Biochemist: The target is a DUF7683 domain-containing protein from Gammaproteobacteria: MTHVIYAFDRSTEALIFEVPISAENIEQLRVIMKWNDAEDELYGYDLDFQQLAQLETLTGKYFYDPQYDYQLASYGN

The starting design is an antibody Fv, numbered sequentially along each chain: VH: EVQLQESGPSLVKPSQTLSLTCSVTGDSLSDIYWSWIRKFPGNKLEYMGYIISSGSTSYHPSLKSRISITRDTSKNQHYLQLSSVTTEDTATYYCANSPPPYWGEGTLVTVSA VL: DIVLTQSPATLSVTPGDSVSLSCRASQSVDYYLHWYQQKSHESPRLLIKYASFLESGIPSRFSGSGSGTDFTLSINSVETEDFGMYFCQQIYSPDRTFGGGTKLEIK

The two are predicted to dock like this:
Amino acid sequence: MTHVIYAFDRSTEALIFEVPISAENIEQLRVIMKWNDAEDELYGYDLDFQQLAQLETLTGKYFYDPQYDYQLASYGN
Amino acid sequence: EVQLQESGPSLVKPSQTLSLTCSVTGDSLSDIYWSWIRKFPGNKLEYMGYIISSGSTSYHPSLKSRISITRDTSKNQHYLQLSSVTTEDTATYYCANSPPPYWGEGTLVTVSA
Amino acid sequence: DIVLTQSPATLSVTPGDSVSLSCRASQSVDYYLHWYQQKSHESPRLLIKYASFLESGIPSRFSGSGSGTDFTLSINSVETEDFGMYFCQQIYSPDRTFGGGTKLEIK
């Protein structure tokens, strides 16, 4: 299971960039997303401000910009 | 442990184009944004703009007519060009990843006849 | 442009004092405000992101609060390494304006 943050331009809806989440961070990712069941990890999620701030801390990368919308995506390897 | 280092001329004449290079070392694959920020005499900071990996840019509205930020991914460098400079463009220029920025050491550029 | 006004311009204190630094925005920036410290001959470093989130590696004596137009950076029991300039920055709008700074200096 691979997780990635996608950033979309609000006006064009184009994918602008992505931020992969390392598999070693899965336990903290589950806490941030408040996932309770394994099935929760299979969906895509819109990310709110608080989740984005925590994901920046988790990944060690700074990516937030108000001009973009962010989603967490999950896919199998 | 990304390291950023600015380079370029320290003296530029009015009406010329200011050109600076930011060289990035360390874990460059983690960089999302490449940005420029300047600090004027008197401790005023101005966020100038950024470029991302797709080549998309965003510029401070007051600079949009004179600024260009570009990058060369093969050299792991990004560049600032500011055209039609005046003495009011004298500042310490920082490259950074943004936002919030992880800052380079800064380079003073003086615009003087 | 969104203008950020920092006060006081200078704050003289003795180590061990607790202080609060103000940043006020000309219009709401919600919680999209960062705090930076810049010591002499150093580049700025991030202290607080999004008004209240303490950056990793920053001592817990630093804290941030506020939203909308009024923001505060608090330092509980100032240490000698804390003297320097403090800046707020909004990232709500594309101009990403910085405040004019507050100088924290030894009394």

How does it sit?

Structural biologist: The prediction cannot place it reliably on the target. All structures and outcomes here are computed, not measured. Each candidate is built on and compared with the reference, our best design so far.

Biochemist: So no contacts are known yet. Does VH Y33S + VL E55D, in CDR-H1 and CDR-L2, at least match the reference?

Structural biologist: No, it is predicted to fall short. Both side chains shrink, but with no settled pose I cannot say why that hurts.

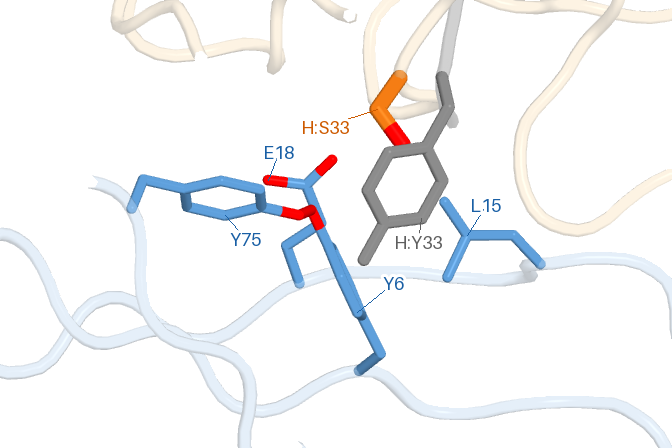
VH Y33S, old binder overlaid on the new pose, with target Y6, L15, E18 and Y75; old side chains are gray, new ones orange and target residues blue. Only one of the repeated predictions is pictured each time, with dashes for its possible hydrogen bonds; the description keeps to bonds found in a majority of the models.

Biochemist: Is binding gained or reduced with VL E55V + VL Y92H, in CDR-L2 and CDR-L3?

Structural biologist: Reduced, by prediction. A charge goes and an aromatic ring is exchanged, but the placement remains too uncertain to interpret.

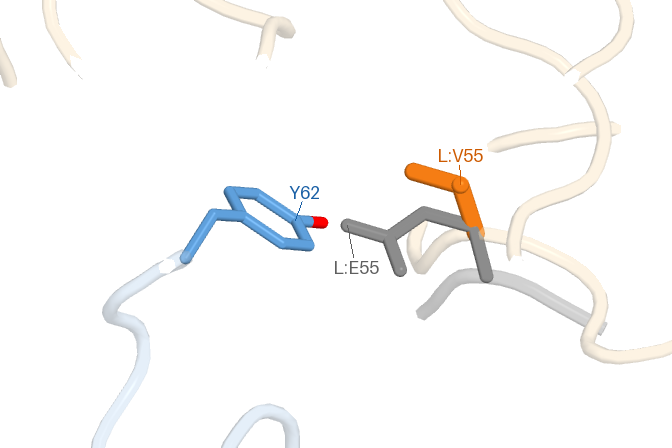
VL E55V with target Y62.

Biochemist: What does VH I32V + VH S98D, in CDR-H1 and CDR-H3, do to complex formation?

Structural biologist: It is predicted to be disfavored. Trimming a methyl group and adding an acid leaves the binding mode unresolved.

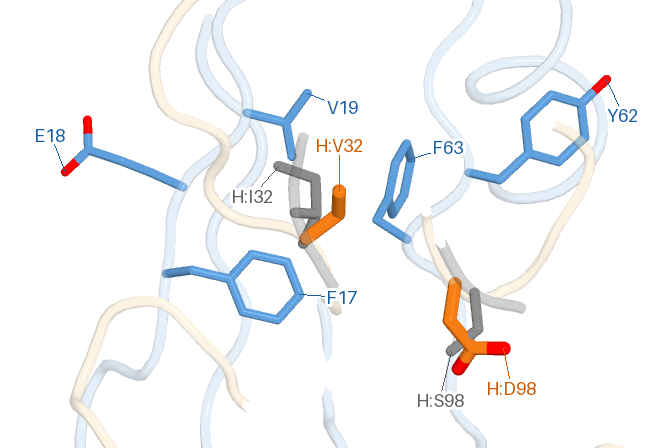
VH I32V + VH S98D with target F17, E18, V19, Y62 and F63.

Biochemist: Is the binder improved by VH S30N + VL F53K, in CDR-H1 and CDR-L2?

Structural biologist: Apparently not; predicted binding worsens. Lysine replaces a hydrophobic ring with a charge, though there are no dependable contacts to explain the result.

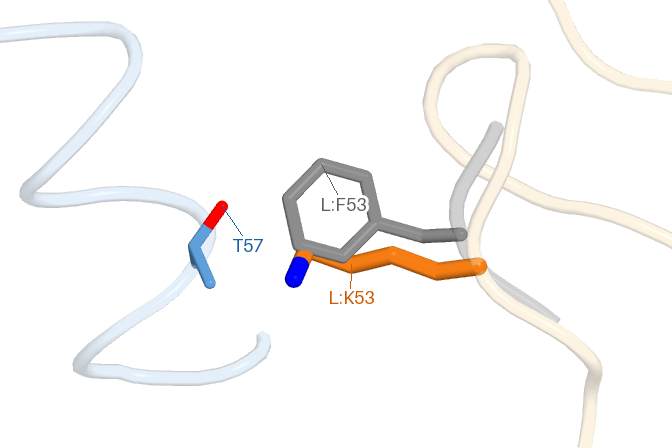
VL F53K, old binder overlaid on the new pose, with target T57.

Biochemist: VH Y33D + VL Y31D swaps tyrosines for acids in CDR-H1 and CDR-L1. Does it reach the reference's level?

Structural biologist: It is expected to fall below, again without a clear pose. Extra negative charge might suit this acidic target poorly, but that is conjecture.

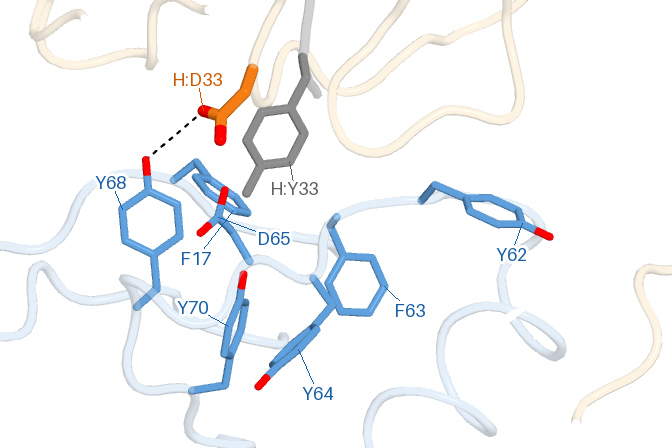
VH Y33D with target F17, Y62, F63, Y64, D65, Y68 and Y70.

Biochemist: Does VH I52V, in CDR-H2, gain or lose binding?

Structural biologist: Neither; the prediction is about the same. This conservative trim leaves the Fv unplaced, and we keep the starting design.

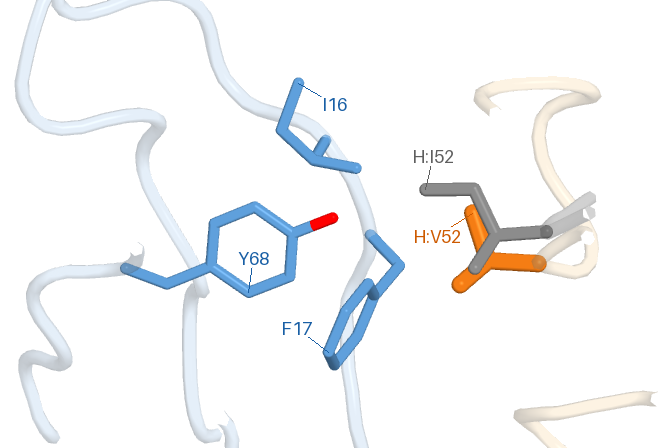
VH I52V with target I16, F17 and Y68.

Biochemist: How does VL Y31V affect complex formation?

Structural biologist: It is predicted to leave it essentially unaffected. Without a trustworthy pose, that says little about the ring's value.

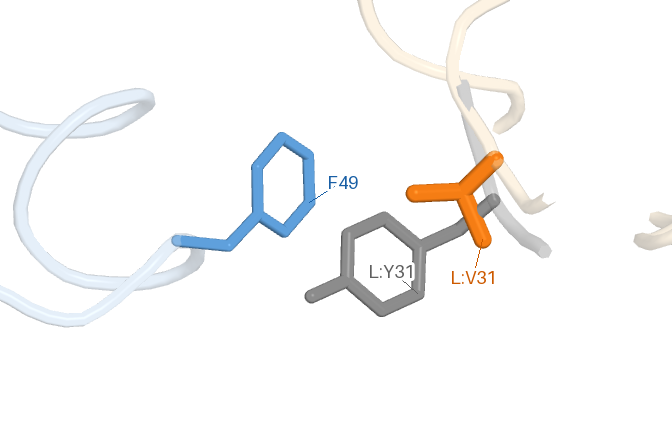
VL Y31V with target F49.

Biochemist: VH P99Y replaces a CDR-H3 proline with no known partner. Is that an improvement?

Structural biologist: It appears so, and the predicted complex now has a defined pose. VH Y99 hydrogen-bonds to target E56, on a helix, and rests against target Y62, in a loop. Tyrosine's ring and hydroxyl probably bridge the two in a way proline cannot. This becomes the reference.

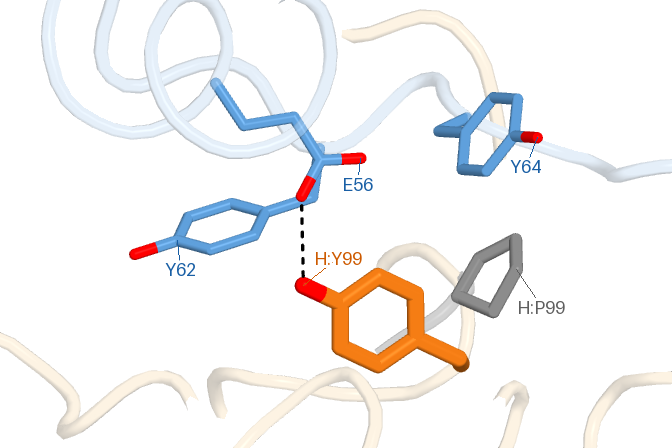
VH P99Y with target E56, Y62 and Y64.

Biochemist: Take VH S98Y + VL Y50S. VH S98 lies against target Y62 and hydrogen-bonds to its backbone. VL Y50, in CDR-L2, contacts target F49, A53, E56 and Y64, hydrogen-bonding to E56. Does this candidate hold up?

Structural biologist: No, it is predicted to do worse, and the pose becomes uncertain again. Tyrosine may crowd VH 98, or serine may leave a gap at VL 50; the pair cannot separate these.

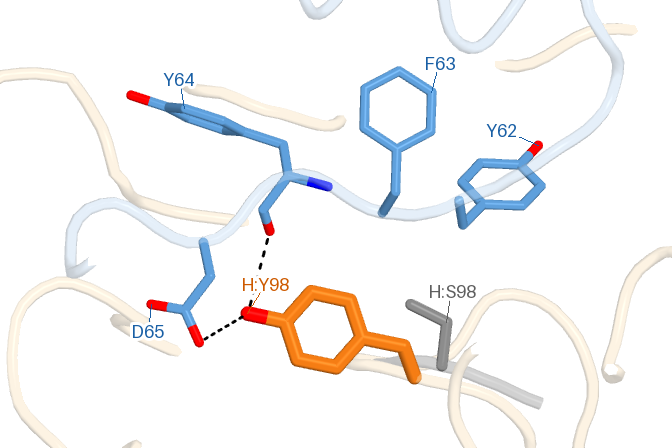
VH S98Y with target Y62, F63, Y64 and D65.

Biochemist: In VH S56T + VL Y92L, the CDR-H2 serine has no consistent partner and the tyrosine only grazes target P66. Is binding gained or reduced?

Structural biologist: Gained, in the prediction. VL L92 sits against target P66, while VH T56 still lacks a regular contact. Leucine may fit proline's nonpolar ring better, though neither change is isolated. Both carry forward.

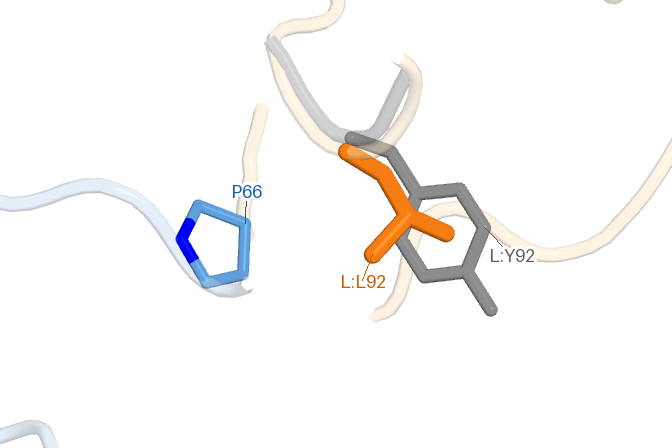
VL Y92L with target P66.

Biochemist: Consider VH I52V + VL F53I. VH I52 skims target I16, F17 and Y68; VL F53 lies on target F49, Q50 and A53. What happens to complex formation?

Structural biologist: It is predicted to be favored, so both stay. VH V52 and VH I32 settle against target F17 and F63, respectively, and VH Y50 hydrogen-bonds to target D65 and Y68. VL I53 only brushes target A53, and VL K49 loses its hydrogen bonds to target A53's backbone and T57. The smaller residues may let the Fv lean toward VH. Valine alone was neutral earlier, but in a design without a pose, so credit remains unclear.

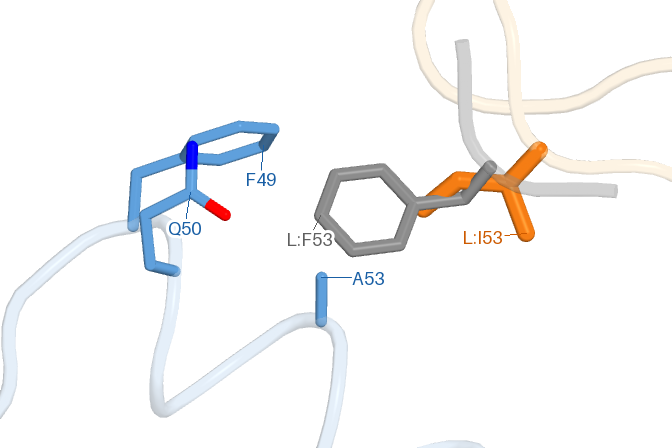
VL F53I with target F49, Q50 and A53.

Biochemist: VL Y31 touches target F49, and VL Y50 retains its contacts with target F49, A53, E56 and Y64. Does VL Y31F + VL Y50K improve the binder?

Structural biologist: Apparently not; predicted binding is far worse. VL K50 forms a salt bridge with target E56, hydrogen-bonds to A53's backbone and meets Y62, while VL F31 has no stable contact. Despite some gains elsewhere, VH S98 loses target Y62 and VH Y99 loses its hydrogen bond to target E56. The salt bridge probably cannot repay the lost aromatic packing and disturbed CDR-H3.

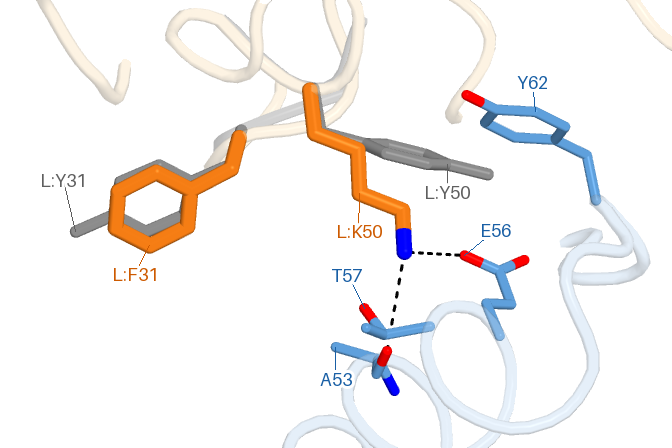
VL Y50K + VL Y31F, old binder overlaid on the new pose, with target A53, E56, T57 and Y62.

Biochemist: Now VH V52P + VL Y32F. The valine contacts target F17; the CDR-L1 tyrosine nestles among target F49, Y64 and P66, hydrogen-bonding to Y64. Is this at least as good as the reference?

Structural biologist: Yes, it is predicted to surpass it, and takes its place. VH P52 covers target I16 and F17, and VH S54 gains a backbone-to-backbone hydrogen bond with I16. VH Y99 now also presses against target E56, though VH Y50 loses a hydrogen bond to target Q67. VL F32 keeps the ring contacts, so the hydroxyl seems dispensable. Proline may shape CDR-H2 to fit the target's strand, but the changes come together.

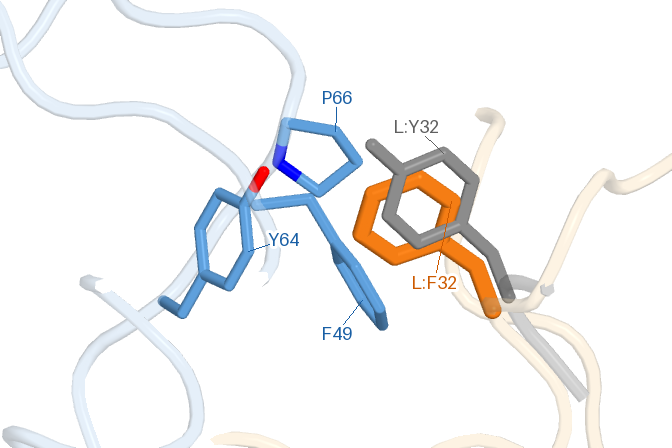
VL Y32F with target F49, Y64 and P66.

Biochemist: VH P101, in CDR-H3, rests on target Y62. VL Y50 contacts target F49, E56 and Y64, still hydrogen-bonding to E56. Does VH P101N + VL Y50R gain or lose binding?

Structural biologist: The predicted loss is large, and no reliable pose survives. Arginine may substitute poorly for the ring, and asparagine may loosen CDR-H3. Either could be responsible.

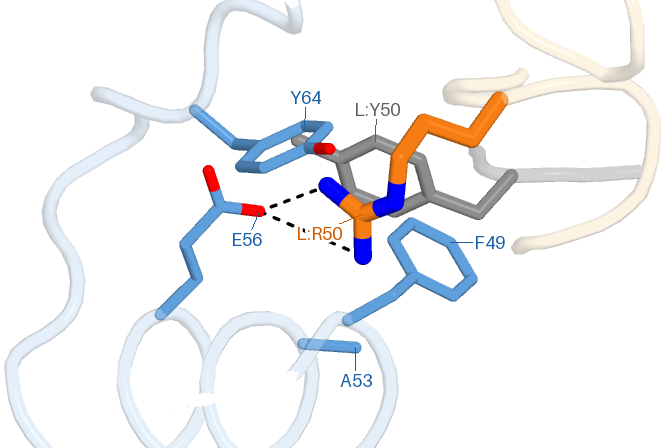
VL Y50R with target F49, A53, E56 and Y64.

Biochemist: VH L29, in CDR-H1, just reaches target K61; VH Y99 lies against target E56 and Y62 and hydrogen-bonds to E56. How does VH L29I + VH Y99N affect complex formation?

Structural biologist: It is predicted to be strongly disfavored. VH I29 makes no lasting contact, and VH N99 hydrogen-bonds to target Y64's backbone instead. VH Y50 loses its bond to target D65 and its packing against Y68, and VH P52 leaves target F17. Losing the ring is the likelier cause, given how tyrosine alone helped there.

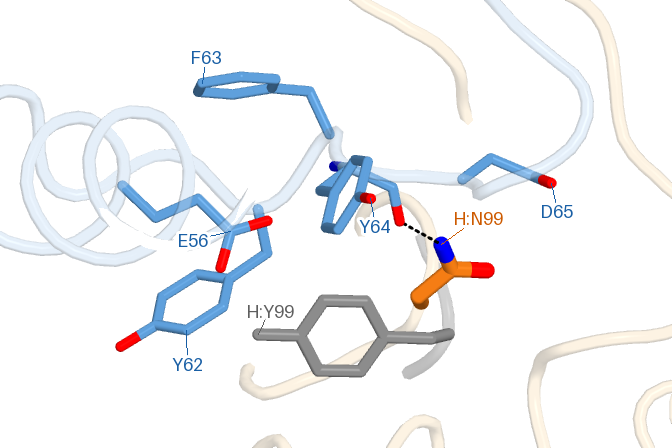
VH Y99N with target E56, Y62, F63, Y64 and D65.

Biochemist: Which design is best overall?

Structural biologist: The one carrying VH I52P + VH S56T + VH P99Y + VL Y32F + VL F53I + VL Y92L. It is predicted to be far better than the start, with a confidently modelled interface: VH: EVQLQESGPSLVKPSQTLSLTCSVTGDSLSDIYWSWIRKFPGNKLEYMGYIPSSGTTSYHPSLKSRISITRDTSKNQHYLQLSSVTTEDTATYYCANSYPPYWGEGTLVTVSA VL: DIVLTQSPATLSVTPGDSVSLSCRASQSVDYFLHWYQQKSHESPRLLIKYASILESGIPSRFSGSGSGTDFTLSINSVETEDFGMYFCQQILSPDRTFGGGTKLEIK

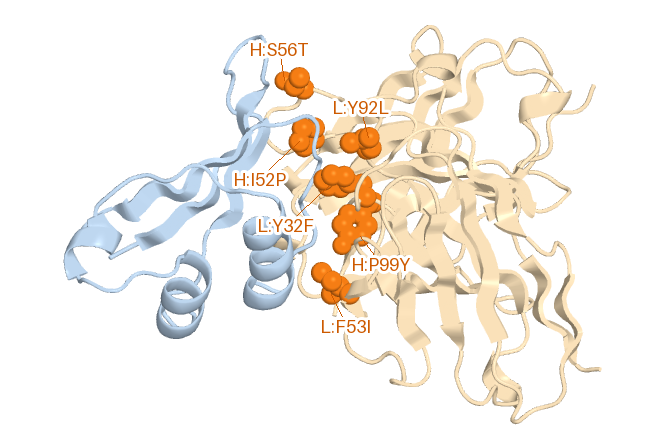
The whole final complex, target pale blue and binder pale orange, with side chains that differ from the start as orange spheres.

Biochemist: What does this target want from a binder?

Structural biologist: The predictions favor tyrosines that both pack and hydrogen-bond around target E56: VH Y99, which also meets target Y62, and VL Y50, which meets target F49 and Y64. Target Y62 is further surrounded by the small VH S98, VH P101, VH Y102 and VL E55.

Nonpolar surfaces extend the interface. VL Y31 and F32 cover target F49, VL F32 and L92 meet target P66, and VH I32 and Y33 cover target F17 and F63. Compact VH P52, S54 and T56 line up against target I16. Polar partners complete it: VL K49 and R96 form salt bridges with target E56 and D65, respectively, while VH Y50 hydrogen-bonds to target D65 and Y68, and VH S58 to target Q67.

The predictions argue against replacing the rings at VH 99 or VL 50 with small polar residues, putting a positive charge at VL 50, enlarging VH S98, or giving up VH P101. Those warnings come from paired changes; the gain from tyrosine at VH 99 is the one predicted benefit that stands alone.